Changing a minibinder against bacterial cytidine deaminase

A phenylalanine on the N-terminal loop of the target, a bacterial cytidine deaminase, was the most distinctive residue of this site. Around it lay a largely nonpolar stretch of helix and strand and a cluster of charged side chains. The binder was a 68-residue helical miniprotein. Every structure here, and every gain, loss or tie, was a computed estimate rather than a measurement.

Target sequence: MNNAFVDIQKSWDLACSARKNSYSPYSRFAVGAALTLRTGGTVTGCNVENASYGGTVCAERTAVFAAVAQGYRDFEHLVVVTETTPASPPCAFCLGVLAEFCPPDFPIYLANLKGIEKSFTLGELLPHPFQLAKNSTLL

Starting binder: NSEAARRKKLRMMKKLIEAQRDKAKASGSPMDRAQLISMISRARRYAERNGFTDDKREFYRMLDDVRN

The predicted pose of the binder on its target:
């Protein structure tokens, strides 16, 4: 096994496994995510719905939150698995959270249960993210 | 890690990327193409972290080529 690179097939497999843990009784739309760390490890997430939907947390954000809670802030890529064809991109909330930690060239792989279908960079999906520079003042 | 060791790792990464590019071209597989994009992206970030600016620019060009 080459330690210089991460196996994208493994990332997809882990995202598919995480999808099975989805709590999505309201939409019946299960999503899994695999967030690969710079070190090569993986943190997974799945969507967790809330009856009001306002409390719903997407798979992408659950993976990021879990990774940060474990002390990781440097990420290599994200695989998102849905059962739709074409595969669904992350919502604006998820992209905004990713932009807090990831550069514009961060790769996001959109997959379904048959495999990876598409890739985008974060910058392609969110070209003008909200940002606060150190010591800057919002107007 | 010495700069010589870091450049040796970068050269190895480039060789593996070339091989994966040939594989993805031959297979036409979306998974092989995703693997290629992942490899170039990681090599680009490696070049950035180590101040290898020319290599970083080359990897950006490769990503543009692969993504259309």
């Amino acid at each position: 096994m080459n330690n210089a690179f991460v196996d994208i097939q493994k990332s997809w497999d882990l995202a598919c496994s995480a999808r099975k843990n989805s709590y999505s009784p309201y939409s019946r739309f299960a999503v899994g995510a695999a967030l690969t760390l710079r070190t090569g490890g993986t943190v997974t997430g799945c969507n967790v719905e809330n009856a009001s939907y306002g409390g719903t947390v997407c798979a992408e954000r659950t993976a990021v939150f879990a990774a940060v809670a474990q002390g990781y802030r440097d990420f290599e890529h994200l695989v998102v698995v849905t059962e739709t064809t074409p595969a669904s991109p992350p919502c604006a909330f998820c992209l905004g959270v990713l932009a807090e930690f990831c550069p514009p060239d961060f790769p996001i792989y959109l997959a379904n249960l048959k495999g990876i279908e598409k890739s985008f960079t974060l910058g392609e999906l969110l070209p003008h993210p909200f940002q606060l520079a150190k010591n800057s003042t919002l107007l | 890690n010495s700069e010589a060791a870091r450049r040796k790792k970068l050269r190895m990464m480039k060789k593996l990327i070339e091989a994966q590019r040939d594989k993805a071209k031959a297979s036409g597989s979306p998974m092989d193409r995703a693997q290629l994009i992942s490899m170039i992206s990681r090599a680009r970030r490696y070049a950035e972290r180590n101040g290898f600016t020319d290599d970083k620019r080359e990897f950006y060009r490769m990503l543009d080529d692969v993504r259309n």

The binder's first helix met that phenylalanine, F5, through M13, L16 and I17. Its second helix supplied most of the interface, running from the target's I8, W12 and I116 to the target's R38, E76 and D105. Each step changed the parent sequence, meaning the best design so far, and was compared with it.

Step 1 was A34V/Y60S. A34, on the second helix, rested against the target's I8, Y109 and I116, while Y60, on the third, hydrogen-bonded to the target's D105. Predicted affinity came out flat, and the parent stayed. Valine kept the same neighbors and serine lost touch with the target. The binder's R45 gained a salt bridge to D105, which may have offset that loss and weakened contact with the target's Y109.

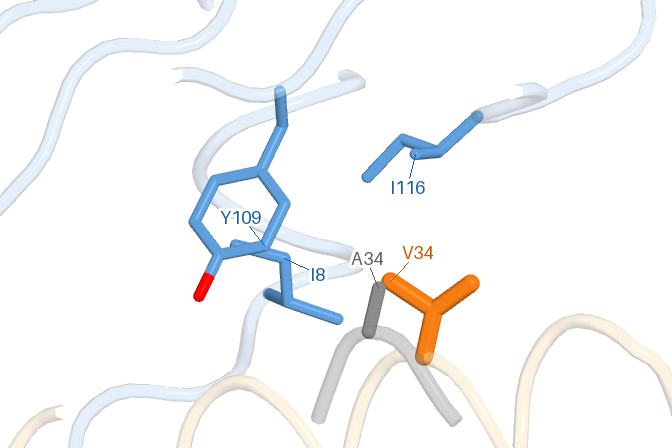
A34V beside target I8, Y109 and I116, with the old side chain gray, the new one orange and target residues blue. In every panel, a dashed line is a polar contact in that particular model; the text goes by what most predictions agree on, which may be fewer bonds.

Step 2 was P30G/Y60I, replacing a second-helix proline that grazed the target's I116 and the tyrosine bonded to its D105. Predicted binding strength seemed level with the parent's, and neither change was kept. Glycine still grazed I116, and isoleucine made no lasting contact. Having been replaced twice without evident cost, Y60 looked dispensable.

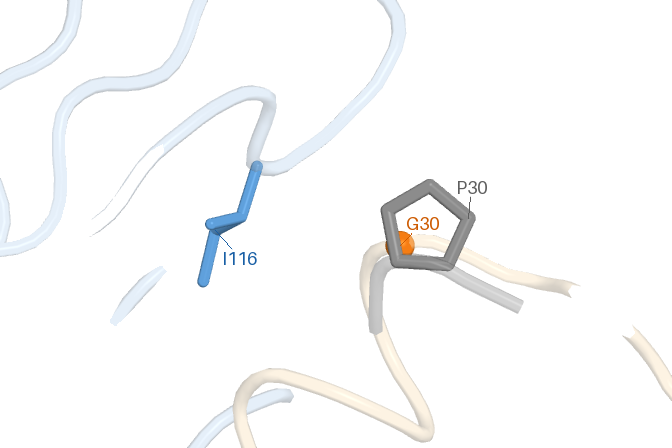
P30G near target I116.

Step 3 was M31R. The methionine, early in the second helix, nestled among the target's Q9, W12, G115 and I116. As modeled, the change appeared to impair binding severely, and it was dropped. The variant could not be placed reliably, so its contacts were unknown. A charged group was probably ill suited to a pocket walled by tryptophan and isoleucine.

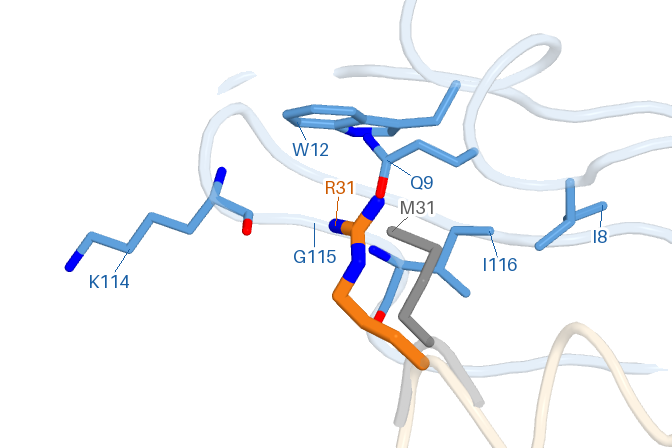
M31R laid onto the parent's pose, with target I8, Q9, W12, K114, G115 and I116.

Step 4 was S38M, midway along the second helix, where the serine's backbone hydrogen-bonded to the target's Y109. Applied to the parent, it yielded a looser predicted binder and was set aside. Methionine kept that bond and added contact with the target's V6 and H77. The contacts did not explain the loss, though the longer side chain may have crowded a close fit.

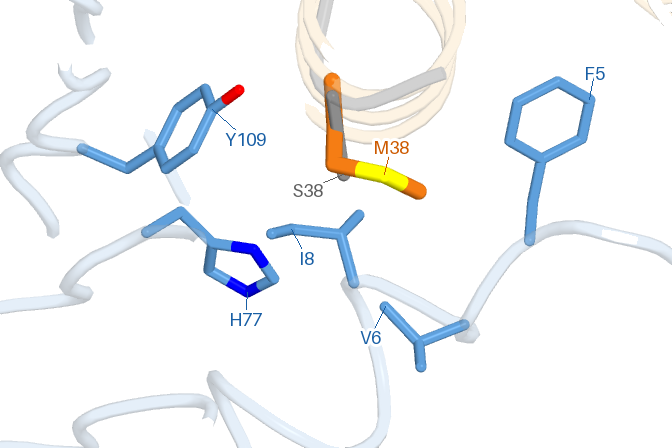
S38M among target F5, V6, I8, H77 and Y109.

Step 5 was R49E. This arginine, at the end of the second helix, lay against the target's R38, positive charge beside positive charge. Predicted affinity went up, and the variant became the parent sequence. The glutamate formed a salt bridge with R38. Turning repulsion into attraction was the likely reason, even though the binder's R42 and R45 now sat close to that same target arginine.

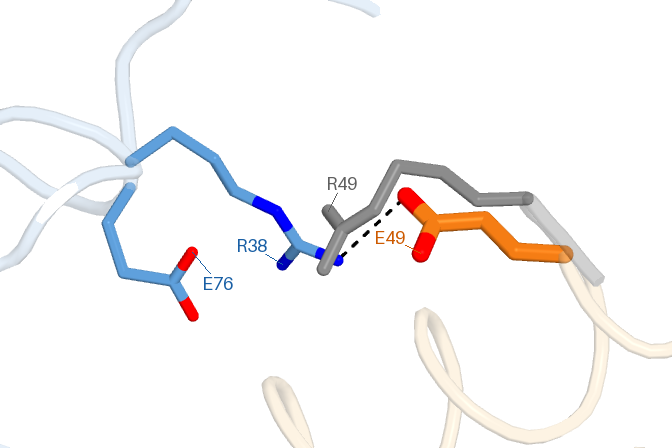
R49E with target R38 and E76.

Step 6 was L16F/R44Y. L16 leaned on the target's F5, and R44, on the second helix, formed a salt bridge with the target's D105. Predicted binding strength seemed far lower than the parent's, and the pair was discarded. No trustworthy arrangement of the complex emerged. Extra bulk beside F5 or the missing charge beside D105 could have been responsible, but the two were not separated.

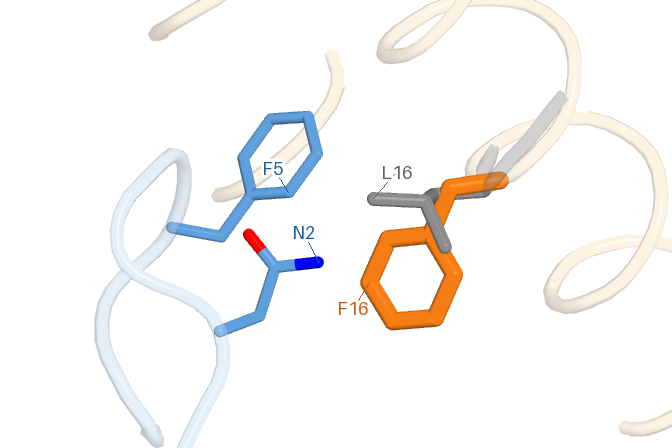
L16F overlaid on the parent's pose, with target N2 and F5.

Step 7 was Q35H. The glutamine reached from the second helix to hydrogen-bond with the target's backbone at V6 and I8. In the model, the change appeared to impair binding greatly, so the parent stood. Histidine still touched I8 but made neither bond, and the binder's M13 and I17 came away from the target's F5. The glutamine's amide had probably held the target's N-terminal segment in a way the rigid ring could not.

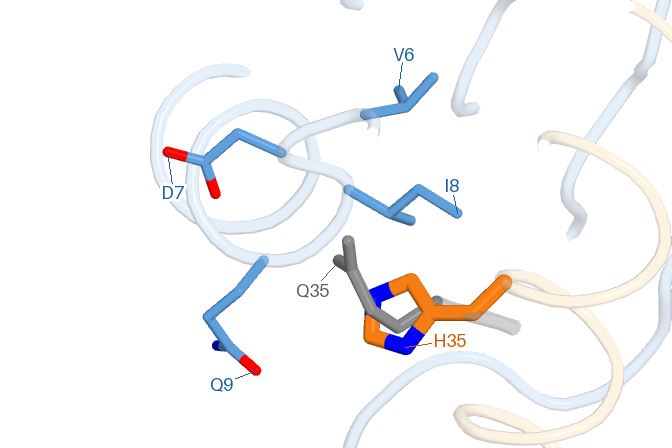
Q35H beside target V6, D7, I8 and Q9.

Step 8 was G28S/M31D. G28 sat in a binder loop without lasting target contact, while M31 filled the pocket by the target's W12. Together the changes yielded a much looser predicted binder and were not kept. Serine stayed clear of the target. Aspartate hydrogen-bonded to the target's Q9 and I116 backbone but lost W12 and G115. A loop effect could not be excluded, yet this result and M31R both suggested that the pocket favored a nonpolar side chain over either charge.

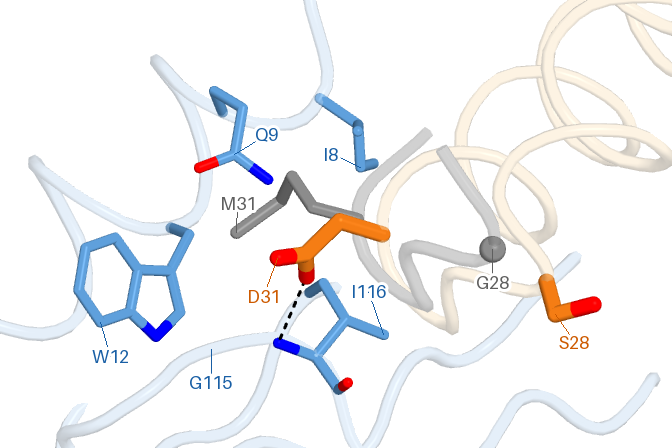
M31D and G28S, with target I8, Q9, W12, G115 and I116.

Step 9 was Q35N, shortening by one carbon the side chain bonded to the target's V6 and I8 backbone. Predicted affinity went down, and the parent was retained. Asparagine kept the bond to I8 but missed V6, and the binder's I17 again left the target's F5. This loss was milder than with histidine, suggesting that both the amide and its reach mattered.

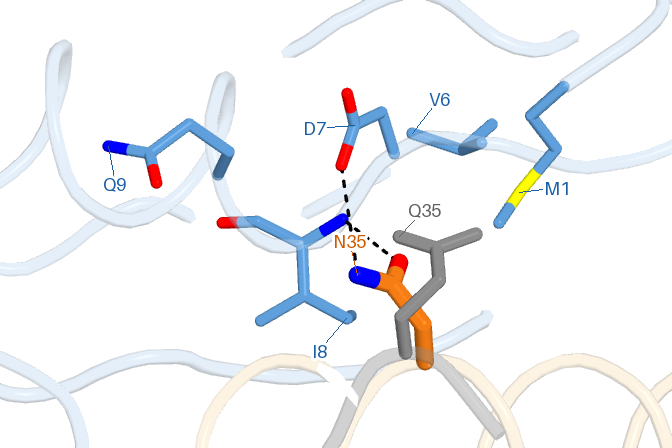
Q35N with target M1, V6, D7, I8 and Q9.

Step 10 was R44H/R45M. R44 paired with the target's D105. R45 formed salt bridges with the target's D74 and E76, hydrogen-bonded to its F75 backbone and lay against its R38. Computed binding strength seemed lower than the parent's, and the variant was dropped. Histidine only brushed D105, while methionine touched R38 and E76 without polar bonds. The lost charge pairing was the likely cost, though neither arginine's share could be assigned.

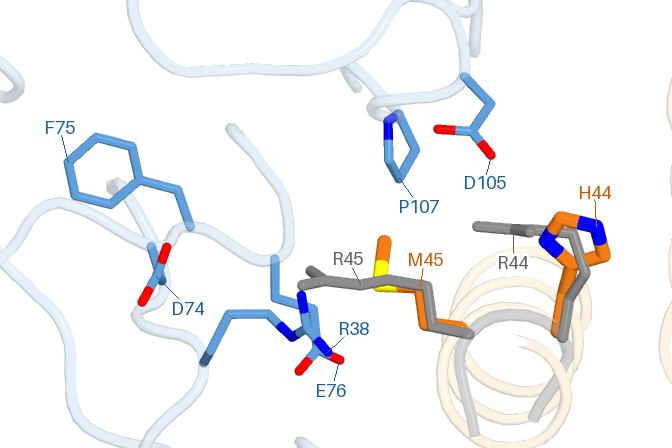
R45M and R44H with target R38, D74, F75, E76, D105 and P107.

Step 11 was M12R/R42Y. M12, on the first helix, grazed the target's A4. R42, on the second, hydrogen-bonded to the A4 backbone, touched the target's F5 and paired with its E76, but also sat near its positive R38. As modeled, the pair appeared to enhance binding, and it became the parent sequence. R12 merely brushed the target's N2. Y42 lay against A4, F5, R38 and E76, with its own backbone hydrogen-bonded to E76. A neutral ring plausibly filled this spot while easing repulsion from R38, although R42Y was not tested alone.

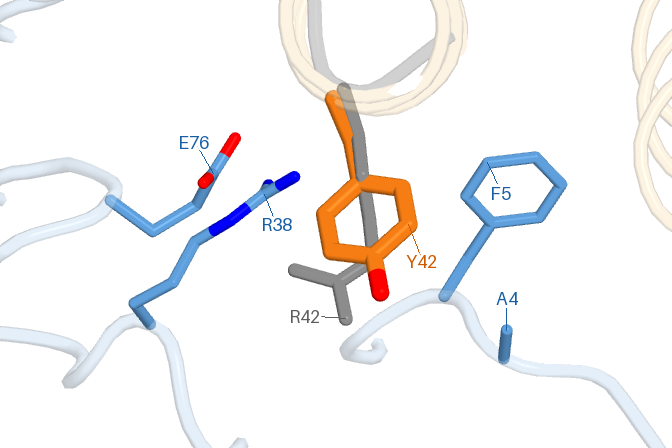
R42Y among target A4, F5, R38 and E76.

Step 12 was I17R/R45W. I17 rested on the target's F5, and R45 held the target's D74, F75 and E76. Applied to the new parent, the changes yielded a far looser predicted binder and were discarded. The modeling settled on no dependable complex. Placing a charge against F5 and removing one from the acidic patch were both plausible causes.

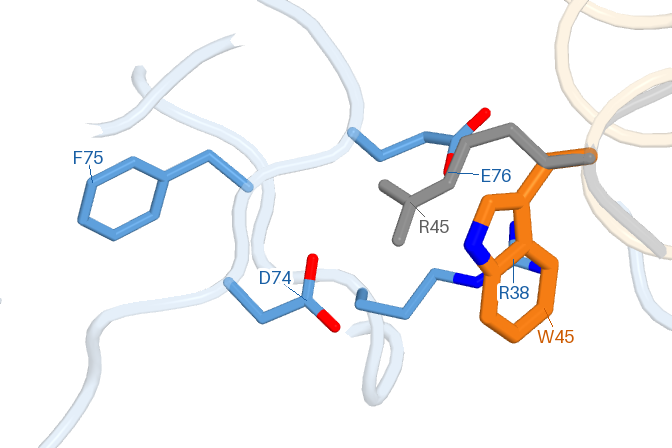
R45W superimposed on the parent's pose, with target R38, D74, F75 and E76.

Step 13 was A43S, at a second-helix position with no persistent target contact. Predicted affinity was flat, and the alanine stayed. Serine just skimmed the target's F5, so the added hydroxyl apparently had little to offer or disturb.

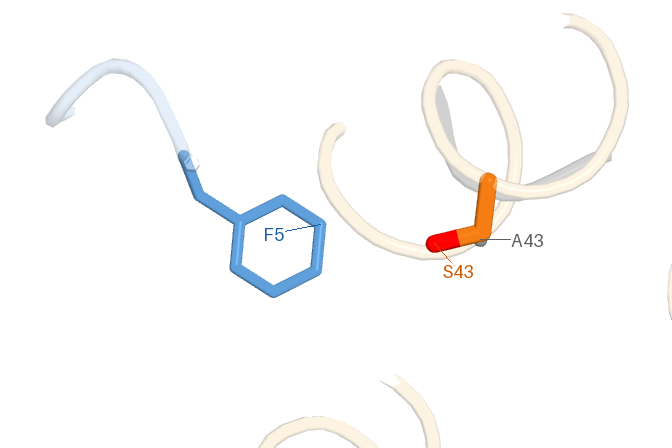
A43S near target F5.

Step 14 was K9E, reversing the charge of a first-helix lysine that grazed the target's A4. Predicted binding strength seemed level with the parent's, and the change was not adopted. The glutamate made no consistent contact, as might be expected at the rim of an interface.

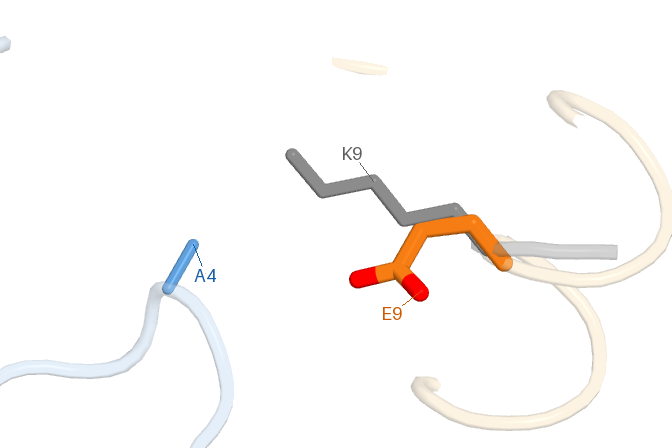
K9E near target A4.

Step 15 was K9E/T53A, combining the same change beside the target's A4 with one at a third-helix threonine that lacked steady target contact. In the model, the pair appeared to leave binding unaffected, and the parent remained. E9 brushed A4 this time, and A53 stayed off the target. Both positions seemed peripheral.

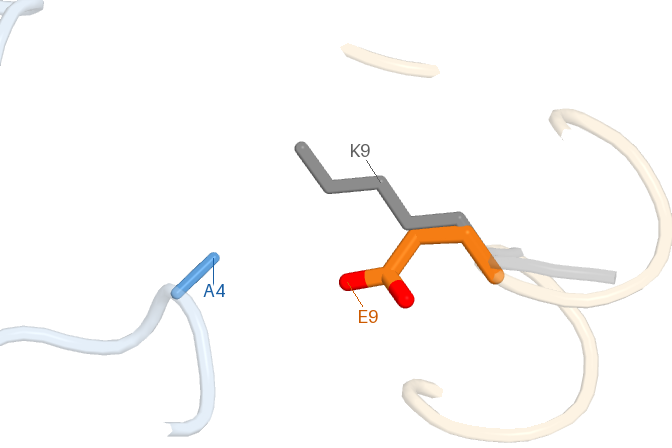
K9E, from the K9E/T53A variant, near target A4.

Step 16 was S41K. This small second-helix residue lightly touched the target's E76, D105 and P107. The change yielded a much looser predicted binder and was dropped. Lysine gained a salt bridge and a hydrogen bond to D105 and lay against P107. Farther along the helix, however, some contacts were traded: the binder's M31 lost the target's G115, A34 lost I116, and the bond to Y109 moved from S38 to A34. The long side chain may have pushed the helix out of its seat, costing more than the salt bridge returned.

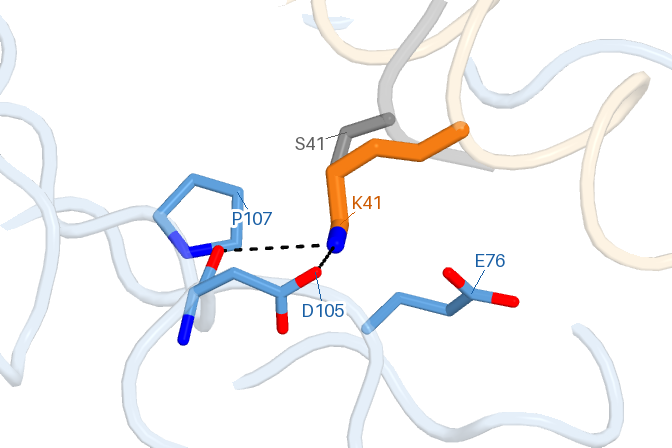
S41K with target E76, D105 and P107.

Step 17 was R12A, trimming the first-helix arginine that brushed the target's N2. Predicted affinity came out flat, so R12 was retained. Alanine only grazed the target's M1. Since the arginine seemed dispensable, R42Y was probably the main source of the gain in step 11.

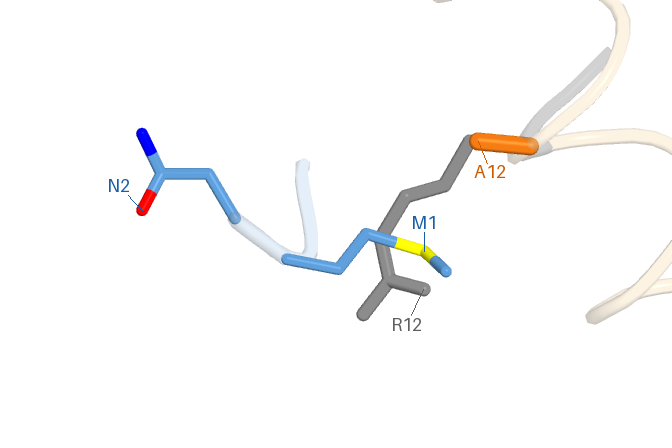
R12A near target M1 and N2.

The best design overall was the one from step 11, carrying M12R/R42Y/R49E. Its predicted binding was far better than that of the starting binder, and its interface was modeled with confidence.

Final binder: NSEAARRKKLRRMKKLIEAQRDKAKASGSPMDRAQLISMISYARRYAEENGFTDDKREFYRMLDDVRN

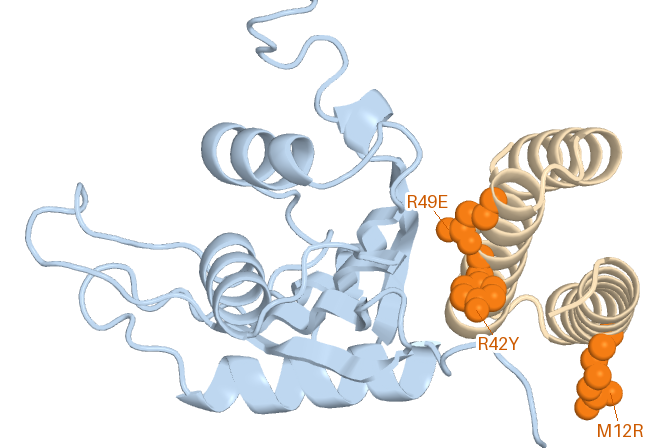
The final complex, with the target pale blue, the binder pale orange and side chains that differ from the start as orange spheres.

The predictions favored a nonpolar surround for the target's F5, supplied by the binder's M13, L16, I17 and M39, although changes at 16 and 17 were tried only in pairs. They favored methionine over a charged residue at binder position 31, by the target's W12 and I116, and glutamine at 35, long enough to bond to the target's backbone at both V6 and I8. Near the target's R38 they preferred an acid at binder position 49 and, probably, a neutral aromatic at 42. Paired changes also argued for keeping arginines at 44 and 45, facing the target's D105, D74 and E76.

Binder positions 9, 12, 30, 34, 43, 53 and 60 tolerated the replacements tried. The predictions disfavored long side chains at 38 and 41, where small serines let the second helix lie close to the target and where added contacts came with weaker modeled binding.